# A nanobody against an anti-sigma-factor antagonist, side chain by side chain

A lone tryptophan stands out in the site we are considering on the anti-sigma-factor antagonist from Actinosynnema. It belongs to a mostly helical surface that mixes hydrophobic side chains with polar and acidic ones.

The target sequence: MWGDRTLSTSTVRVDESVVVLRVRGGVDVATAPVLREALEAARADVVVVDLTGVDFFTSWGIEPLVQSHDRLLDRAGALHLVVTRQIRRVLSSVGLHHVLQMHGSAEAALAAVAEADEWG

The starting nanobody: QVQLQESGGGLVQPGGSLRLSCAASGFTFSNYLMYWVRQAPEKGLEWVSTILPDGRYKYYKDSVKGRFTVSRDNAKNTLYLQMNSLKPEDAAQYYCATLLMHGTDLEHYRGQGTQVTVSS

Predicted complex (target, then binder):
């Protein structure tokens, strides 16, 4: 059971509708399944994925995030990401900054979630 | 050696259609996302569309949604862009591209491009 040691996740429920999923470690071919499982287990209308604890992020992390985005949109929910400069650069290079909602801090992400409720 | 070779560009009238192709070699095509970028004279590279490895997830710049369709044939190592209802603003050099890992770094690869010209 050696593949899971480089990525860990934890969940904090903000309220009935919103959870924050914190991710720490590296995302690669060996750990992407751990990220996918954590995203699938996060039950909320809005999921904030805090990637600021990720020190190594490869393109193998992209599909789990996109799958989660699609699932949440299908039920009128939302996915928000908190990203480092490196992760923002990876996602933006393939146009996903037009699709995924990215923020520089958990505070900014939660403020955006609150603003969406105000207008919805 | 990684090679990406675009074809299918040409001159078309506004409202016309073109289909671009990109032949890929030197990497396991079916494992990697592919994307299209374009560059008009005196402008930077502009992201157009992304397609994930199995072809189920497709993303488009807002201005081309509904007019352009990205697809891939993993058995033939080929990426496609069907462009309908072309506008003068779509005129550009079009490049297919991918992200590959070398060590800890993601590196962008793109072809030499194919020219799309839209004029009356």
């Amino acid at each position: 059971m050696w593949g899971d040691r480089t990525l860990s996740t934890s969940t904090v429920r903000v309220d009935e509708s919103v959870v924050v999923l914190r991710v720490r470690g590296g995302v690669d071919v060996a750990t992407a399944p751990v990220l996918r499982e954590a995203l699938e287990a996060a039950r909320a209308d809005v999921v904030v994925v805090d990637l600021t604890g990720v020190d190594f992020f490869t393109s193998w992390g992209i599909e789990p995030l996109v799958q989660s985005h699609d699932r949440l949109l299908d039920r009128a929910g939302a996915l928000h990401l908190v990203v480092t400069r490196q992760i923002r650069r990876v996602l933006s290079s393939v146009g996903l900054h037009h699709v995924l909602q990215m923020h520089g801090s958990a505070e900014a992400a939660l403020a955006a979630v609150a603003e969406a409720d105000e207008w919805g | 050696q990684v090679q990406l070779q675009e074809s299918g560009g040409g001159l078309v009238q506004p409202g016309g259609s073109l289909r671009l192709s990109c032949a890929a070699s030197g990497f396991t095509f079916s494992n990697y996302l592919m994307y299209w970028v374009r560059q008009a004279p005196e402008k930077g590279l502009e992201w157009v569309s992304t397609i994930l490895p199995d072809g189920r997830y497709k993303y488009y710049k807002d201005s081309v949604k509904g007019r352009f369709t990205v697809s891939r044939d993993n058995a033939k190592n080929t990426l496609y862009l069907q462009m309908n209802s072309l506008k003068p603003e779509d005129a550009a050099q079009y490049y297919c591209a991918t992200l590959l890992m070398h060590g800890t770094d993601l590196e962008h690869y793109r072809g030499q491009g194919t020219q799309v010209t839209v004029s009356s």

Every structure and binding outcome here is a computer prediction, with nothing measured. Numbering runs sequentially along each chain and follows no antibody scheme.

At the start, the binder's Leu33, Tyr35, Trp47 and Thr50 gather around target Val94. Its second binding loop, CDR2, lies along the target helix bearing Glu63 and Val66, while CDR3 reaches from target Phe56 to Val94. Each step modifies the running best, initially this starting design.

## The hydrophobic patch around target Val94 and Leu96

Step 1. In CDR2, binder Tyr59 rests against target Val66, Leu96 and Val99. Is Tyr59Asn a predicted upgrade?

Result: No, a large downgrade. The variant has no reliable pose, but asparagine is probably too short and polar to cover this hydrophobic patch as the ring does.

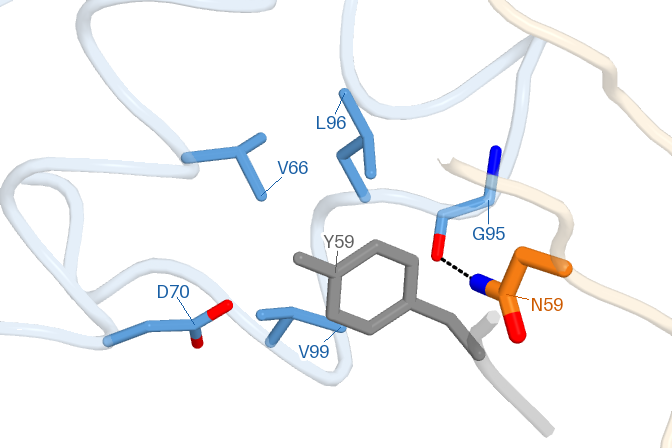
Tyr59Asn near target Val66, Leu96 and Val99, with the old side chain gray, the new one orange and target residues blue. In every panel, a dashed line is a polar contact in that particular model; the discussion ignores those that don't recur across predictions.

Step 2. Binder Leu99, in CDR3, touches target Val94. Judge the Leu99Thr variant: does predicted binding drop?

Result: Yes, it drops, and leucine stays. The new contacts are uncertain, though a smaller, more polar threonine may leave the target's valine less well covered.

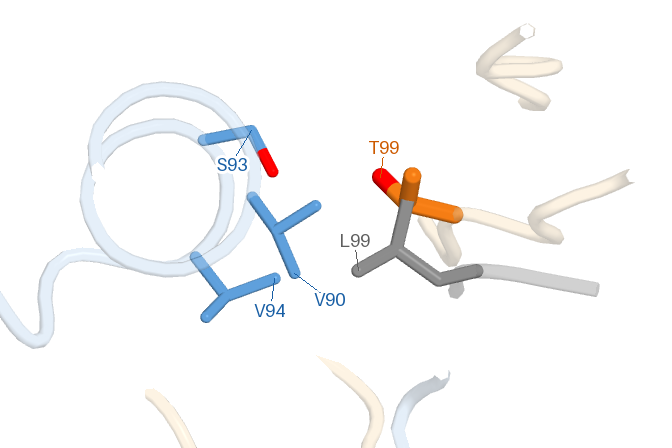
Leu99Thr beside target Val90, Ser93 and Val94.

## CDR2 along the target helix

Step 3. Binder Asp54 holds its negative charge close to that of target Glu63. Does Asp54Ser improve predicted recognition of the target?

Result: Yes, recognition improves, and this becomes the running best. Ser54 hydrogen-bonds to Glu63 through both side chain and backbone. Elsewhere, binder Leu33, Thr50 and Leu52 gain packing, while His108 loses its contact with target Ser93. In this setting, trading repulsion for hydrogen bonds plausibly helps, though the shifted packing may also contribute.

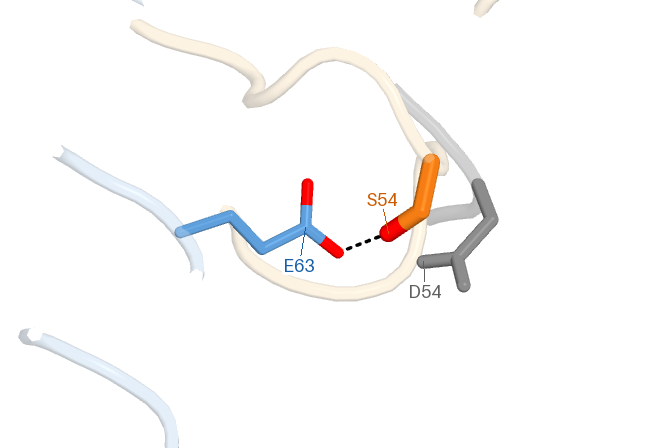
Asp54Ser next to target Glu63.

Step 4. Binder Leu52 lies against target Ile62, Glu63 and Val66, and Ser54 bonds to that same glutamate. Is Leu52Tyr together with Ser54Lys bad news for binding?

Result: Yes, predicted binding suffers badly, and no dependable pose emerges. Lysine might seem a natural partner for glutamate, but it gives up the serine's hydroxyl, and tyrosine may crowd the helix. We cannot divide the blame between them.

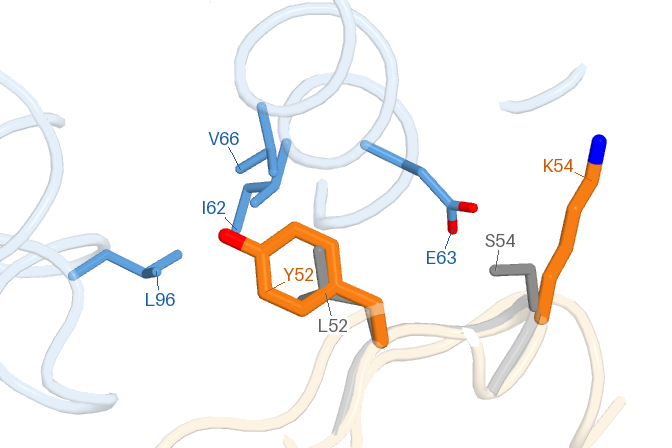
Leu52Tyr and Ser54Lys, laid onto the earlier pose, with target Ile62, Glu63 and Val66.

Step 5. Return to binder Tyr59 and its target partners Val66, Leu96 and Val99. Is the Tyr59Asp variant expected to bind worse than the running best?

Result: Yes, far worse. Its placement is unresolved, but aspartate would remove the ring and set a charge against hydrocarbon, a likely poor exchange for the water that normally surrounds a carboxylate.

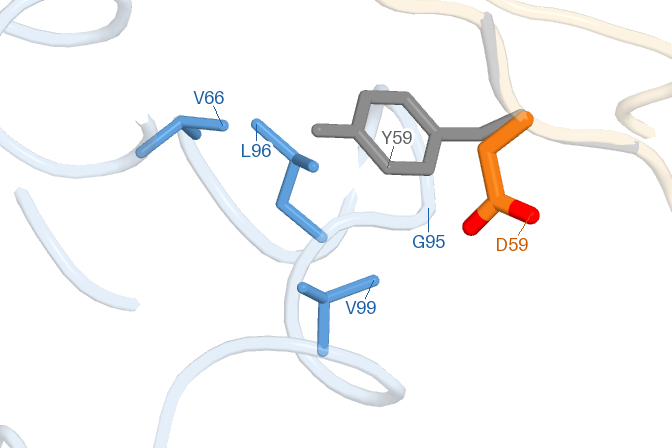
Tyr59Asp, overlaid on the earlier pose, among target Val66, Leu96 and Val99.

Step 6. Binder Tyr57 stretches across target Glu63, Val66 and Gln67. Does Tyr57Gln hurt or help predicted binding?

Result: It hurts, severely. With no trustworthy pose to inspect, we can only infer that a flexible amide fails to replace the broad, rigid face that tyrosine lays on the helix.

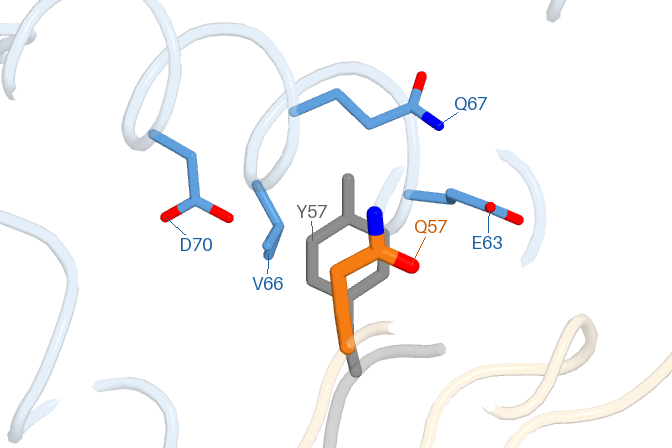
Tyr57Gln alongside target Glu63, Val66, Gln67 and Asp70.

## CDR1 and the tryptophan

Step 7. Binder Asn31 leans on the target's tryptophan, Trp60. Is Asn31Phe an upgrade in the predictions?

Result: No, more of a sidegrade, so asparagine stays. Phe31 keeps the packing and adds a hydrogen bond from its backbone to Trp60. The contacts do not explain why this brings no gain.

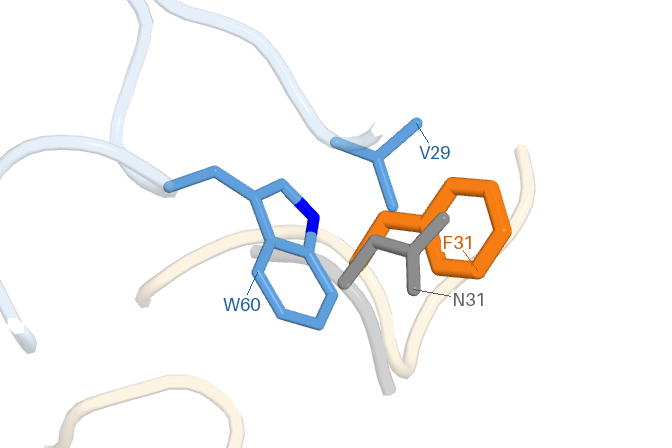
Asn31Phe with target Val29 and Trp60.

## The beginning of CDR2

Step 8. Binder Leu52 still sits against target Ile62, Glu63 and Val66. Judge Leu52Arg: does modelled binding fall?

Result: Yes, steeply, and the complex cannot be placed with confidence. Arginine could in principle pair with the glutamate, but its long, charged side chain probably suits the neighbouring isoleucine and valine poorly.

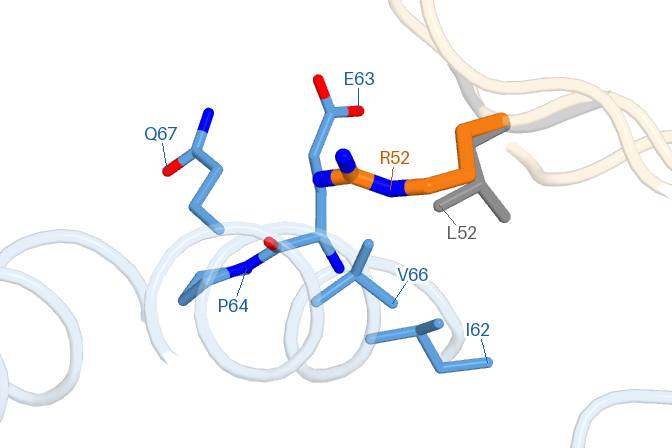
Leu52Arg, superimposed on the earlier pose, near target Ile62, Glu63 and Val66.

Step 9. Binder Thr50 both touches target Val94 and hydrogen-bonds to its backbone. Does Thr50Ile confer better recognition?

Result: No, computed recognition worsens greatly, with no reliable pose. Isoleucine branches as threonine does, yet it is larger and has no hydroxyl. The likely costs are crowding and a target backbone group deprived of a partner.

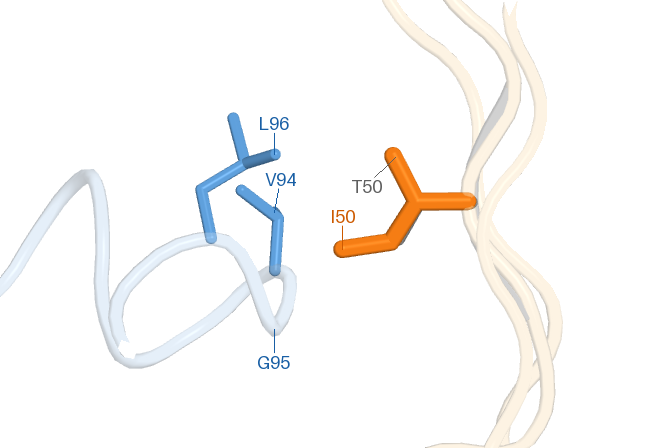
Thr50Ile, laid onto the earlier pose, beside target Val94, Gly95 and Leu96.

## CDR3 where the target's loop meets a helix

Step 10. Binder Met101 lies against the target's loop residues Phe56 and Thr58. Is Met101Asp bad news for binding?

Result: No, good news: predicted binding rises sharply, giving a new running best. Asp101 nestles against target Thr58 and Ser59, and hydrogen-bonds to the backbone and side chain of Ser59 as well as to Trp60. Among other shifts, binder Tyr57 gains contact with target Asp70, and binder Thr104 with target Phe56.

Why might an acid fit here? Target Ser59 begins a helix, and the first turn of a helix exposes backbone NH groups that welcome a negative charge. A carboxylate can accept hydrogen bonds from these and from nearby side chains far better than methionine can.

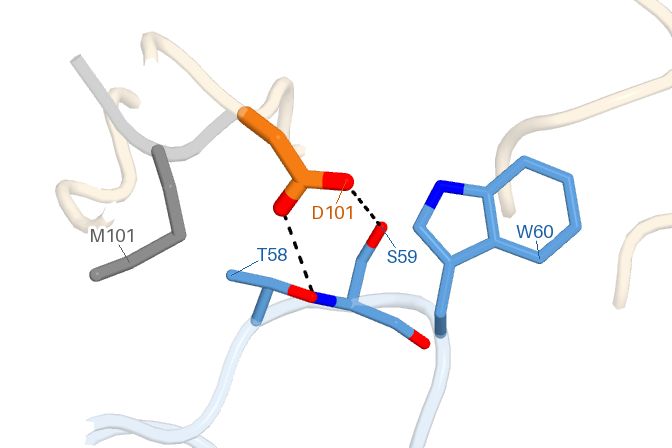
Met101Asp with target Thr58, Ser59 and Trp60, the old binder laid onto the new pose.

## The binding loops across the helical face

Step 11. In the running best, binder Tyr59 contacts target Leu96 and Val99. Is the Tyr59Arg variant predicted to be worse at binding?

Result: Yes, much worse. Arg59 forms a salt bridge with target Asp70 and still touches Val99, but lets go of Leu96. The charge pair apparently cannot repay the loss of aromatic packing, a reading that also fits asparagine and aspartate at this position.

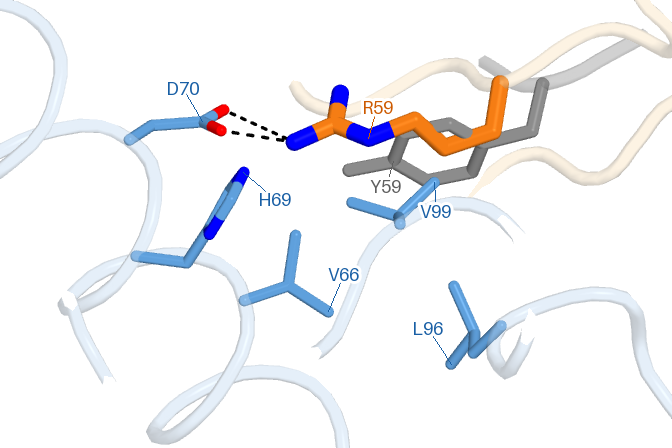
Tyr59Arg among target Val66, Asp70, Leu96 and Val99.

Step 12. Binder Leu52 now touches target Glu63 and Val66, while Leu106 in CDR3 meets target Thr58, Ser59 and Val90. Do Leu52Met and Leu106Val together hurt or help?

Result: They help predicted binding, and both are carried forward. Met52 reaches target Ile62 as well as Glu63 and Val66, whereas Val106 keeps only Thr58. Flexible, unbranched methionine may follow the helix surface more closely, though this step alone cannot assign the credit.

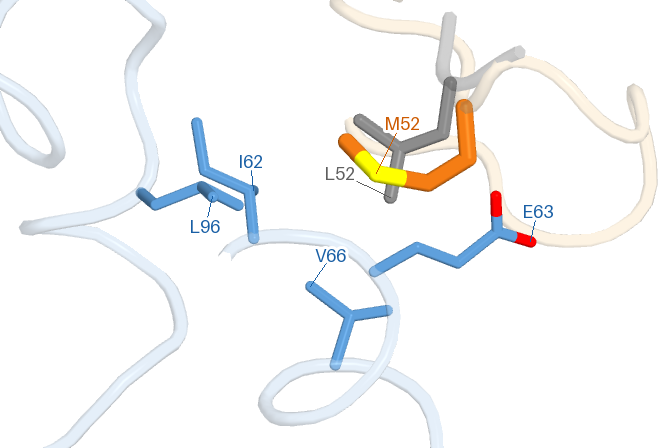
Leu52Met against target Ile62, Glu63 and Val66.

Step 13. Binder Ser54 hydrogen-bonds to target Glu63. Is Ser54Asp, which restores the starting residue, a predicted upgrade?

Result: No, a sidegrade, and serine remains. The like charges are neighbours again, and binder Met52 and Tyr57 both lose contact with Glu63, so the contacts do not account for the even outcome. Compare step 3: serine's advantage seems to depend on the rest of the interface, perhaps mattering less once binder Asp101 supplies another anchor.

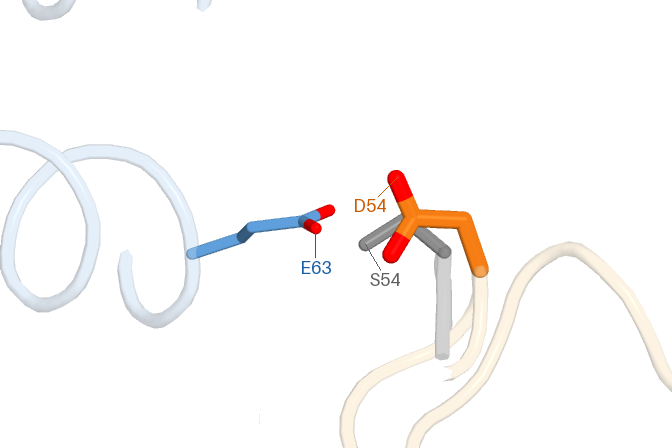
Ser54Asp facing target Glu63.

Step 14. Binder Tyr32, in CDR1, only grazes target Ser59 and Trp60, while binder Tyr57 spans target Glu63, Val66, Gln67 and Asp70. Judge Tyr32Leu with Tyr57Asn: does computed binding drop?

Result: Yes, it drops. Leu32 makes no lasting contact, and Asn57 trades broad packing for a hydrogen bond to Asp70. New contacts elsewhere, including a bond from binder Tyr59 to that aspartate, do not make up the difference. Step 6 makes the missing ring at position 57 the likelier cause, but the two replacements are not separated here.

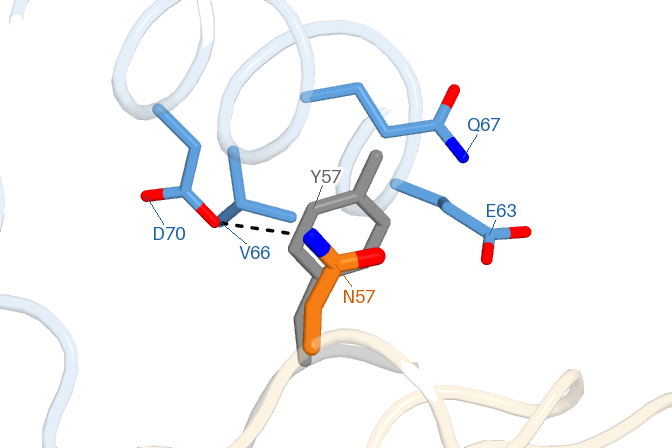
Tyr57Asn with target Glu63, Val66, Gln67 and Asp70.

## CDR3 between target Thr58 and Val90

Step 15. Binder Asp101 hydrogen-bonds to target Ser59 and Trp60, and binder Val106 touches target Thr58. Do Asp101Phe and Val106Tyr confer improved recognition?

Result: No, predicted recognition worsens markedly. Phe101 lies against target Phe57, Thr58 and Ser59, and Tyr106 contacts target Val90 instead of Thr58. Both rings find something to touch, but the aspartate's hydrogen bonds are gone. Their loss is a plausible cause, although the bulk of tyrosine may contribute.

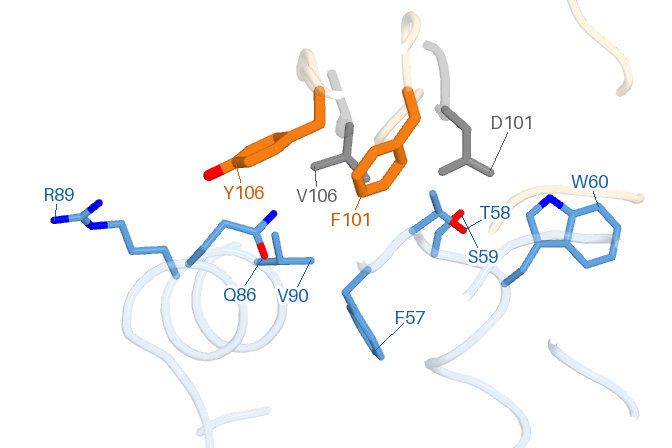
Asp101Phe and Val106Tyr near target Phe57, Thr58, Ser59, Trp60 and Val90.

Step 16. Binder Val106 reaches only target Thr58. Is Val106Leu, a return to the starting residue, bad news for predicted binding?

Result: No, it is neutral news, and valine stays. Leucine regains target Ser59 and Val90 with no clear benefit. Since the two residues fare alike here, the gain in step 12 probably belongs to Leu52Met.

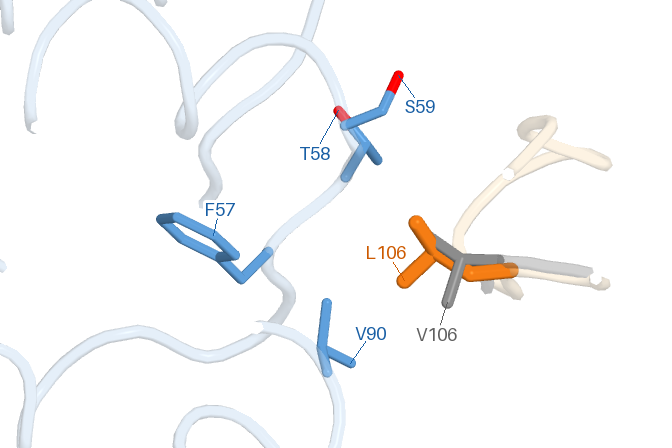
Val106Leu beside target Thr58, Ser59 and Val90.

## The whole interface

The best design overall carries Leu52Met, Asp54Ser, Met101Asp and Leu106Val. It is predicted to bind far better than the start, and its interface is modelled with confidence.

Its sequence: QVQLQESGGGLVQPGGSLRLSCAASGFTFSNYLMYWVRQAPEKGLEWVSTIMPSGRYKYYKDSVKGRFTVSRDNAKNTLYLQMNSLKPEDAAQYYCATLLDHGTDVEHYRGQGTQVTVSS

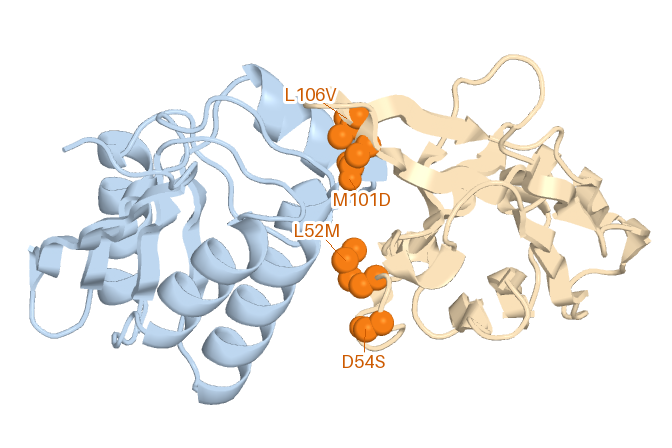
The final complex, with the target pale blue, the binder pale orange and side chains that differ from the start as orange spheres.

So what does this target want? Where its helix begins at Ser59 and Trp60, the predictions favor a compact hydrogen-bond acceptor, aspartate, at binder position 101. Over the target surface around Val66 and Leu96, they favor keeping binder Tyr57 and Tyr59, with a flexible hydrophobic side chain such as methionine at position 52. Around target Val94, they favor the small, hydroxyl-bearing Thr50 of the binder. Leucine is also preferred to threonine at binder position 99, although it is not among the final contacts. Binder Leu33, Tyr35 and Trp47 touch that valine too, but are never varied.

The predictions leave more freedom elsewhere in the binder: asparagine or phenylalanine at 31, and valine or leucine at 106. Serine at 54 beats aspartate in one setting and matches it in another.

They argue against trading the binder's Tyr57 or Tyr59 for polar or charged side chains, against arginine at 52 or isoleucine at 50, and against the bulky paired replacements at 52 and 54 or at 101 and 106. A new salt bridge or hydrogen bond should always be weighed against the contacts given up to make it.